# Substitutions in a nanobody directed at a YozE SAM-like protein

The surface covered by the binder comprised a helical stretch near the N-terminus of the target and the residues at its extreme C-terminus. The target was a YozE SAM-like protein from Actinomycetes, possibly one domain of a longer chain, and the binder was a 115-residue nanobody. All structures and binding outcomes described here were predicted computationally, and none was measured in an assay.

Target sequence: MSAIELPLNGFVDYLRTRGAARVDVANRHISQALEPYSPARDFYRRILSAILAGRRSGDDLAVLRHALAEAPPSRRGNYQAVVDGWRKLLPQLAGTEHVKVQTGRWHDHGLTVKVTPHLAYRLPDGRTEAMFLYLKADPLPAADAAAMLWIAAAAMPQACPGATPVIADVRRGKAFRKVPSGSDYPAWLAAEAGGYRQLRDRLTT

Starting nanobody: QVQLQESGGGLVQAGGSLRLSCAASGSPVSKAVITWYRQAPGKQREWVATMLTDGVVYYASSVEGRFTLSRDNAKNTVYLQMNSLKPEDTAVYYCNLIRRLRMYWGQGTQVTVSS

Predicted complex (target, then binder):
């Protein structure tokens, strides 16, 4: 049986879903894998690109204001909330140097979770952080952030060697950094990966 | 070429029943994973039920106990029996078929449940 790949947020969506509704989650992952790629399907793509471009140029707020002005009216309110939250996080990045990121992978029970930080940076004190941007309107639950941090830490040697993960709940201006250290997380996540893999096998032919 | 054609939609009073059909050509329903979705105006598409190749069915909690998904392999058709219908079930219902790493959609059939 061939390995199945998901982005980190896709696996976390599965982790937060209960019962038979997990069939819907897995079906959506299958649909995304089978449908032709379309940039229009990514609601936050434009504002995410503007955040990253602003970081590269150092002219963060000007780039964000331009992106808001060009945003479709239907998306502008959500993009404004992202900008407002990102403004609260920007001071944490003061004096940082850009660090290149790659895709890392966490693998268990035939499931591969792709981990690609949105940005990474070296702090003035010499530490390196790799940041994942959560842009959705609903607050990121602490339990979801913890699972993301654990998986990201496991994949970090590939994604950004020497970095520690940061999950930014951008619209809240809040960052999560505490990687779970107990043995319960790897056991739990391995069991969940196995369950997801079995469900996907049942939904494909 | 695989094609799906839904039928059986219509207007029904709350508490009533309808049976939707999804007739497939170009692929046997017995070797495919069949899913029904529904979409009300202005809302995101909602998962309703999925039938696996071995006949096992999973239902969304909002329809479990009221809807029954079945298939007739000789007619190459899948049925969604909808009982105890509520105004909230009003939507366009779509049949979806997945086989051999390809996905196919029907055109949809309107179901309207009046109070």
């Amino acid at each position: 049986m061939s390995a199945i790949e998901l982005p980190l947020n896709g696996f976390v969506d599965y982790l937060r879903t209960r019962g038979a509704a997990r069939v819907d989650v897995a079906n959506r992952h299958i649909s995304q894998a089978l449908e032709p790629y379309s940039p229009a399907r990514d609601f936050y793509r434009r504002i995410l690109s503007a955040i990253l471009a602003g970081r590269r140029s150092g002219d963060d707020l000007a780039v964000l204001r331009h992106a808001l002005a060009e945003a479709p009216p239907s998306r502008r309110g959500n993009y404004q909330a992202v900008v407002d939250g990102w403004r609260k996080l920007l001071p944490q990045l003061a004096g940082t140097e850009h660090v290149k990121v790659q895709t890392g992978r966490w693998h268990d029970h035939g499931l591969t979770v792709k981990v690609t930080p949105h940005l990474a940076y070296r702090l003035p004190d010499g530490r390196t952080e790799a940041m994942f941007l959560y842009l959705k309107a609903d607050p990121l639950p602490a339990a979801d952030a913890a699972a993301m941090l654990w998986i990201a830490a496991a994949a970090m040697p590939q994604a950004c060697p020497g970095a520690t993960p940061v999950i930014a709940d951008v619209r809240r201006g809040k960052a999560f950094r505490k990687v779970p250290s107990g043995s319960d997380y790897p056991a739990w996540l391995a069991a969940e990966a196995g369950g997801y893999r079995q469900l996907r096998d049942r939904l494909t032919t | 070429q695989v094609q799906l054609q839904e039928s059986g939609g219509g207007l029904v009073q709350a508490g009533g029943s309808l049976r939707l059909s999804c007739a497939a050509s170009g692929s046997p329903v017995s070797k495919a994973v069949i899913t029904w979705y529904r979409q009300a105006p202005g809302k995101q598409r909602e998962w309703v039920a999925t039938m696996l190749t071995d006949g096992v069915v999973y239902y969304a909690s909002s329809v479990e106990g009221r809807f029954t998904l079945s298939r007739d392999n000789a007619k190459n058709t899948v049925y969604l029996q909808m009982n105890s219908l509520k105004p909230e079930d009003t939507a366009v219902y779509y049949c979806n078929l997945i086989r051999r790493l390809r996905m196919y959609w029907g055109q949809g059939t309107q179901v309207t449940v009046s109070s």

Residues are numbered sequentially along each chain, not by an antibody scheme. In the starting model, the nanobody's framework residue W47 lay against target A20, V23 and D24, and its T50 and Y58 in CDR2 also met V23, with T50 hydrogen-bonding to target N27. Binder V33, L52, D54 and R100 engaged the target's C-terminal end, while binder M103 rested on target S31. Each candidate was made from the best design so far, termed the current lead, and compared with it.

## 1. L101M

With L101M in CDR3, the model expected the current lead to be outperformed as a binder. Leucine and methionine both made only marginal contact with target L34, so no new interaction explained the gain, although an unbranched side chain may have settled more easily there. The substitution was carried forward.

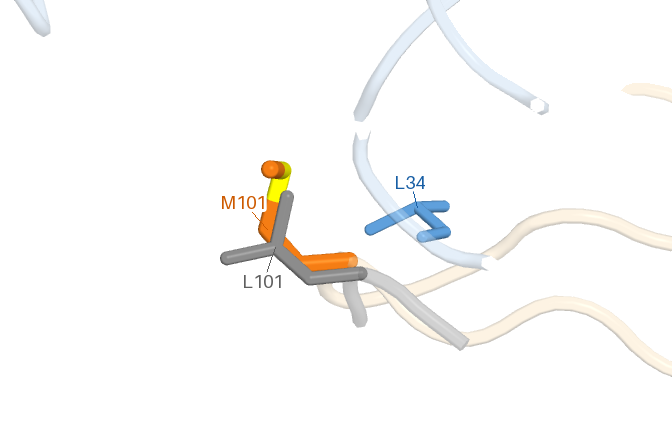
L101M beside target L34, with the old side chain in gray, the new one in orange and target residues in blue. The close-ups each come from a single predicted structure, whose polar contacts are dashed; the text follows the consensus of the predictions, so the two can differ.

## 2. V56T

V56T in CDR2 was predicted to render the binder less potent than the current lead. Threonine, like valine, only grazed target R202. The substitution exchanged a methyl group for a hydroxyl that gained no evident partner on the target, but the contacts offered no firm explanation. V56 was retained.

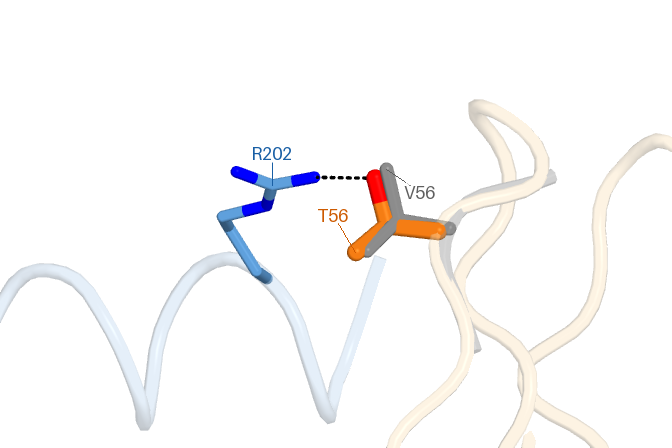
V56T shown with target R202.

## 3. P28D and R100K

After P28D in CDR1 and R100K in CDR3, the nanobody was predicted to bind more tightly. Neither proline nor aspartate at binder position 28 had a stable contact with the target. R100 had formed a backbone hydrogen bond to target T205, whereas K100 merely brushed that residue in this model. The contacts did not account for the improvement, nor could it be assigned to either substitution alone. Both entered the current lead.

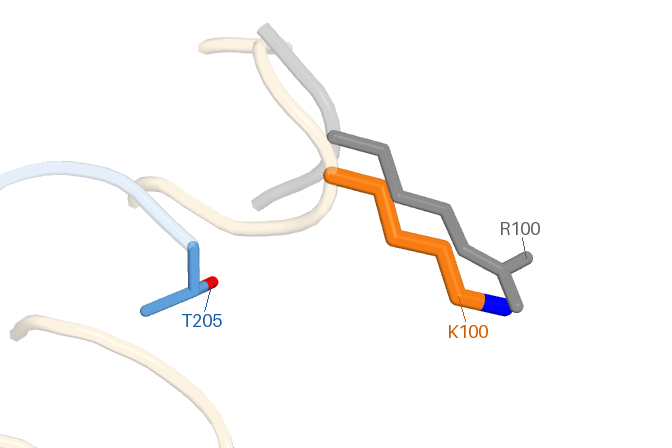
R100K shown with target T205.

## 4. R99Y

Given R99Y in CDR3, the model expected diminished binding. Both side chains were only in glancing contact with target T205. Because T205 ends the modelled chain, a positive charge might have been useful near its terminal carboxylate, but no such interaction was seen. The candidate was set aside.

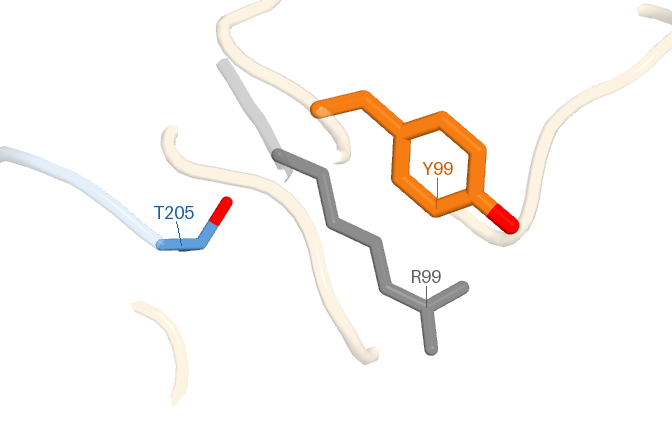
R99Y shown with target T205.

## 5. V33L

For the V33L variant, predicted binding deteriorated sharply. Valine at this CDR1 position had packed against target L203, whereas with leucine the nanobody could not be placed reliably on the target. Since both residues are hydrophobic, the likely difficulty was shape, with leucine reaching too far into a space that valine already filled. V33 was kept.

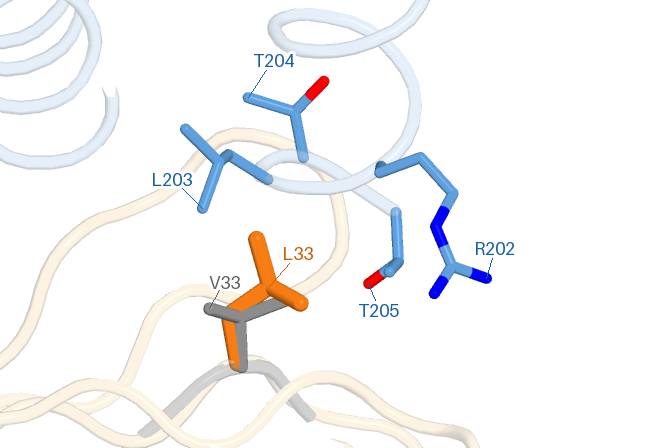
V33L laid onto the earlier design's pose, with target R202, L203, T204 and T205.

## 6. T35R

Against T35R, the current lead remained by far the better predicted binder. This CDR1 threonine had lightly touched target N27, and the arginine variant yielded no dependable binding arrangement. A long, charged side chain may have found too little room where a small one had sat close to the target helix. The substitution was rejected.

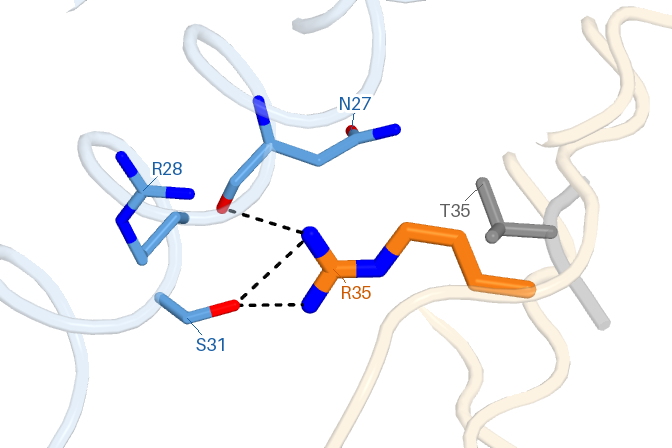
T35R shown with target N27, R28 and S31.

## 7. L52F

L52F in CDR2 appeared, in the model, to make the binder less potent. Leucine had rested against target R202 and L203, and phenylalanine kept these contacts while also reaching target L199. Broader contact therefore did not imply a better fit, perhaps because the rigid ring adapted poorly to this surface. L52 stayed in place.

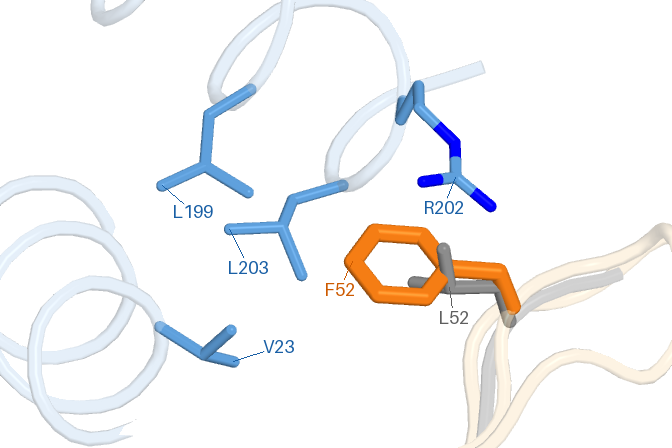
L52F shown with target V23, L199, R202 and L203.

## 8. V56Y

After V56Y, the nanobody was expected to bind more loosely. Tyrosine lost the slight contact that valine had made with target R202, and although binder M103 gained packing against target I30, this evidently did not compensate. Valine was thus preferred to both a small polar residue and a large aromatic one, for reasons the contacts left unclear, and it was retained.

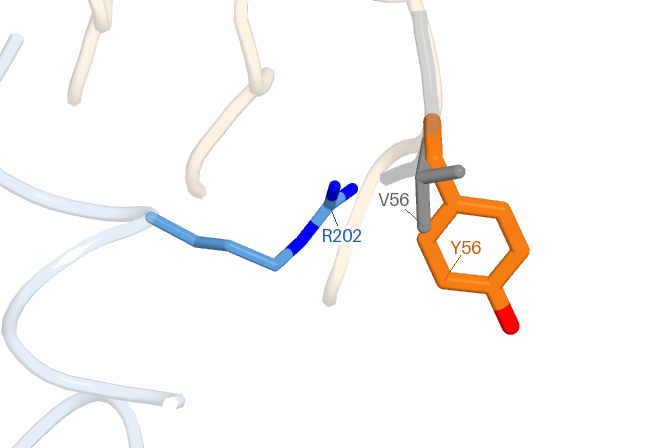
V56Y shown with target R202.

## 9. I98H

Given I98H in CDR3, the expected binding was greatly diminished. Isoleucine had sat loosely among target I30, L203, T204 and T205, while the histidine variant had no well-defined position on the target. A short, polar ring may have matched these partly hydrophobic surroundings poorly. The current lead was unchanged.

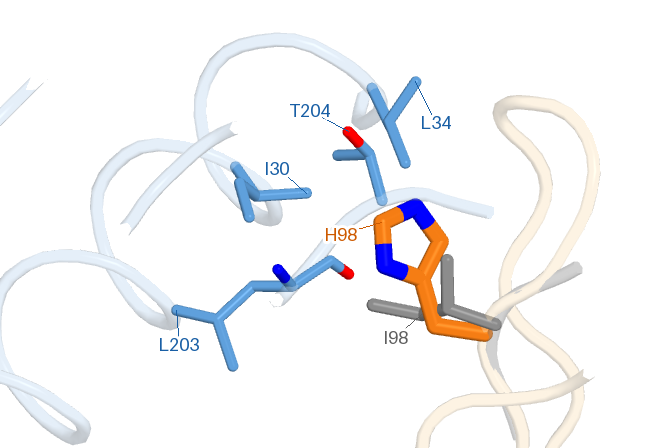
I98H shown with target I30, L34, L203 and T204.

## 10. M101V

For M101V, computed binding deteriorated a great deal. In the model of the current lead, M101 now lay against target T204, but with valine no trustworthy complex emerged. Both leucine and methionine had been accommodated here, which suggested that valine was too short or that its branching next to the backbone disturbed CDR3. Methionine was kept.

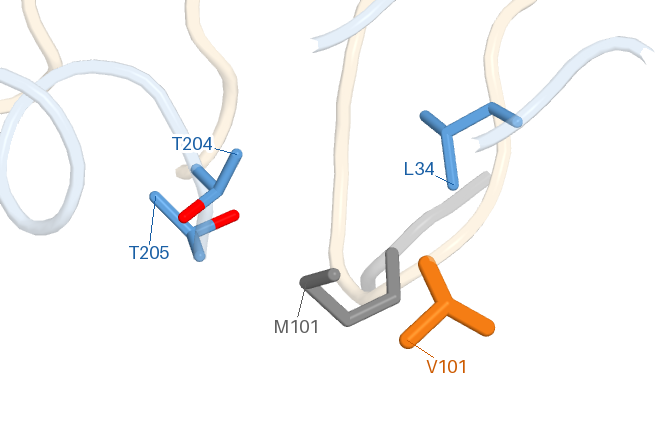
M101V laid onto the earlier design's pose, with target L34, T204 and T205.

## 11. I98R

With I98R, the current lead was predicted to be outperformed by a wide margin. Where isoleucine had only skimmed the target, arginine packed against I30 and L34 and formed hydrogen bonds to N27 and the backbone of L203. Arginine combines a flexible hydrocarbon stem with a tip rich in hydrogen-bond donors, and here it plausibly tied the target's N-terminal helical stretch to its C-terminal end. This candidate became the current lead.

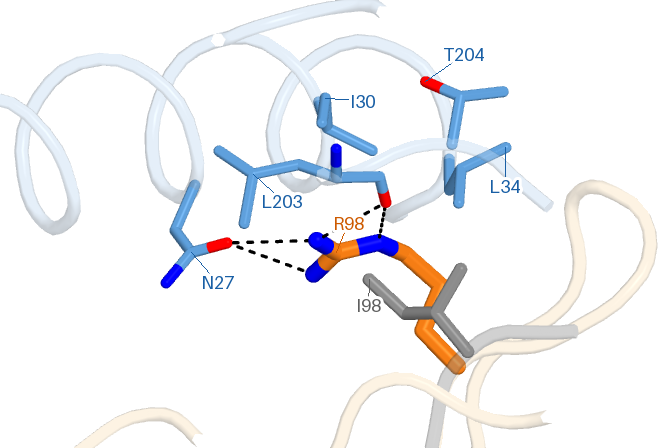
I98R shown with target N27, I30, L34, L203 and T204.

## 12. R99K

R99K left the binder about equally potent in the prediction. Lysine preserved both the positive charge and the faint contact with target T205, so arginine's guanidinium group seemed to have no specific role at this position. With no advantage gained, R99 remained.

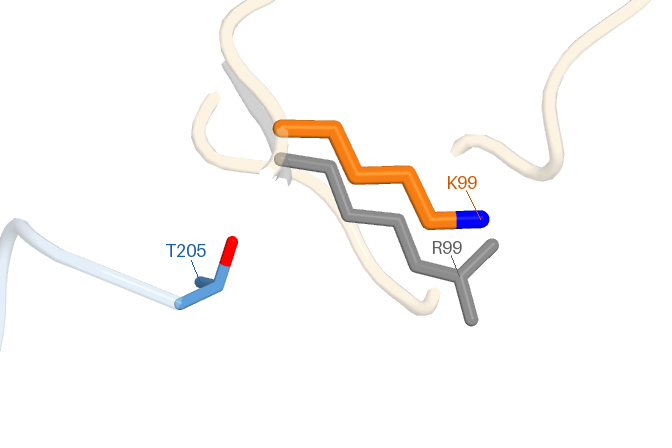
R99K shown with target T205.

## 13. R98Y and K100R

After R98Y and K100R, the nanobody was predicted to bind far more loosely. In the current lead, R98 had bridged target N27, I30, L34 and L203, and K100 now showed a backbone hydrogen bond to target T205. The variant could not be positioned with any certainty. Loss of R98 was the more plausible cause, since earlier designs had accommodated R100, but the pair did not isolate it. Neither substitution was kept.

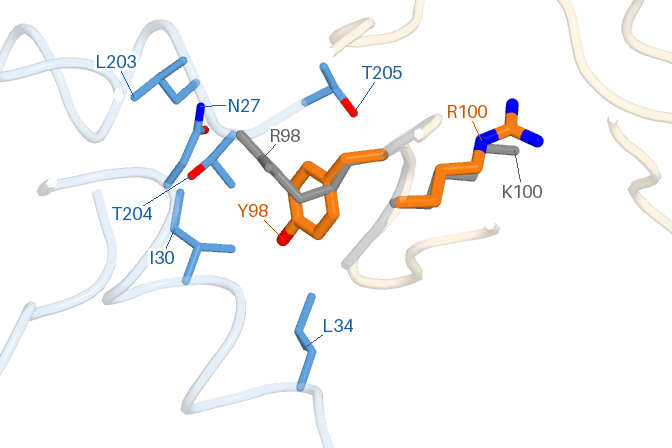
R98Y and K100R laid onto the earlier design's pose, with target N27, I30, L34, L203, T204 and T205.

## 14. L52M and K100N

Given L52M and K100N, the model expected essentially unaltered binding. Methionine maintained leucine's packing on target R202 and L203 and extended to target V23, while binder Y58 gained a hydrogen bond to R202. Asparagine preserved the backbone hydrogen bond to target T205. Both substitutions seemed tolerated, although opposing effects could have cancelled, and the current lead stood.

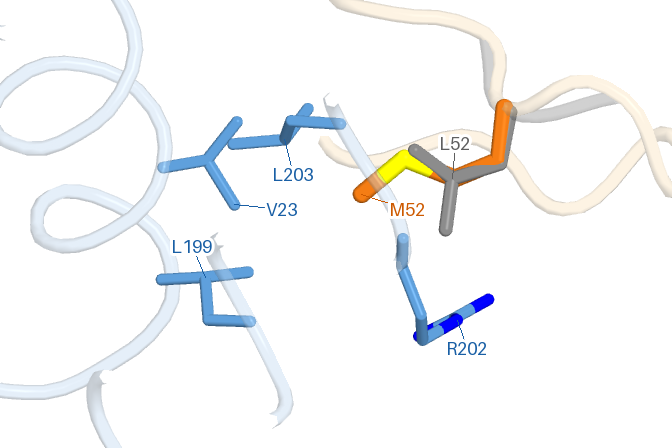
L52M shown with target V23, L199, R202 and L203.

## 15. R99Y and K100A

For the variant combining R99Y and K100A, modelled binding persisted largely unchanged. Y99 remained at the fringe of target T205, and A100 kept the backbone hydrogen bond to it, consistent with a bond that needed no long side chain. R99Y alone had been unfavorable in an earlier lead, so any benefit of charge at position 99 seemed to depend on context, possibly on R98 or A100. The pair was not adopted.

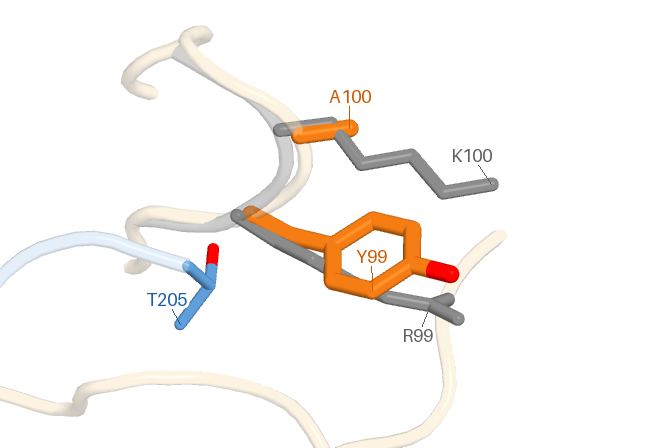
K100A and R99Y shown with target T205.

## 16. R98W

Against R98W, the current lead was predicted to be much the better binder. Arginine's hydrogen bonds to target N27 and L203 and its packing on I30 and L34 gave way to a complex that could not be modelled reliably. As with histidine and tyrosine, a rigid ring was probably unable to follow arginine's path between these residues. R98 was retained.

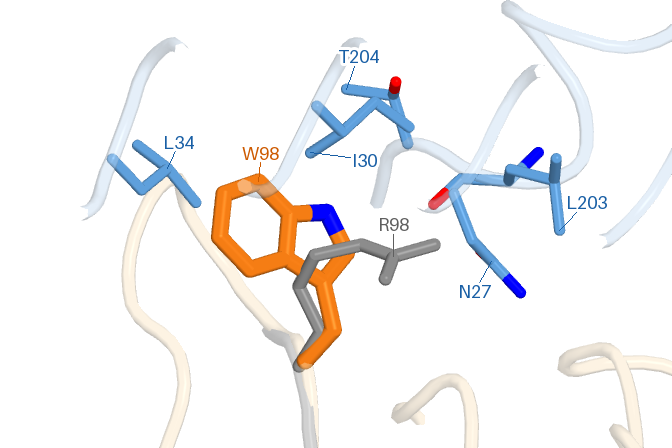
R98W laid onto the earlier design's pose, with target N27, I30, L34, L203 and T204.

## 17. D54E

D54E in CDR2 gave a binder of about equal predicted potency. Glutamate preserved aspartate's salt bridge with target R202, and binder Y58 again acquired a hydrogen bond to that arginine without evident benefit. The flexibility of R202 presumably let it meet either length of acidic side chain. D54 was kept.

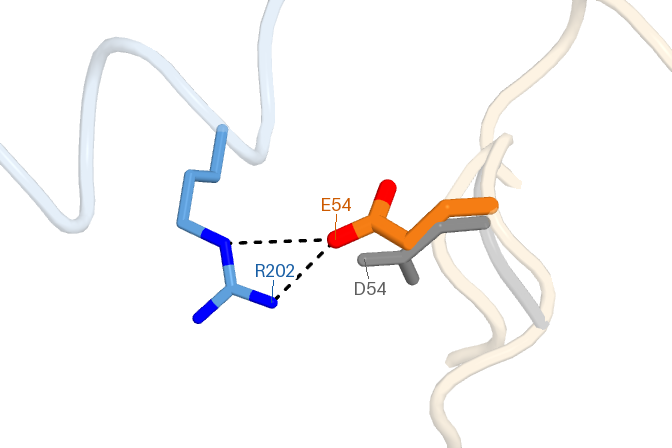
D54E shown with target R202.

## The final design and the preferences of the target

The best design overall was candidate 11, which carried P28D, I98R, R100K and L101M. Its interface was modelled with confidence, and it was predicted to bind far better than the starting nanobody.

Final nanobody: QVQLQESGGGLVQAGGSLRLSCAASGSDVSKAVITWYRQAPGKQREWVATMLTDGVVYYASSVEGRFTLSRDNAKNTVYLQMNSLKPEDTAVYYCNLRRKMRMYWGQGTQVTVSS

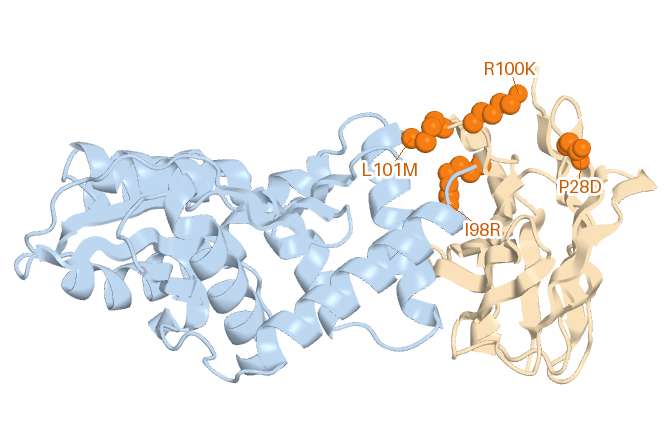
The final complex, with the target in pale blue, the binder in pale orange and the side chains that differ from the start as orange spheres.

Above all, the predictions favored arginine at binder position 98, where it reached target N27, I30, L34 and the L203 backbone. Around it, they favored a compact valine at 33 against target L203, a non-aromatic hydrophobic residue at 52 against target R202 and L203, and methionine at 101, which finally rested on target L34. Either acidic residue at 54 paired with target R202. Binder W47, T50 and Y58 covered the helix around target V23, and M103 met target S31 and E35, although these positions were never varied.

Binder position 100 bonded to target T205 through the backbone and accepted varied side chains, while position 99 accepted lysine and, in one context, tyrosine. The predictions weighed most heavily against rings at 98, a longer side chain at 33, arginine at 35 and valine at 101, and less heavily against phenylalanine at 52 and threonine or tyrosine at 56.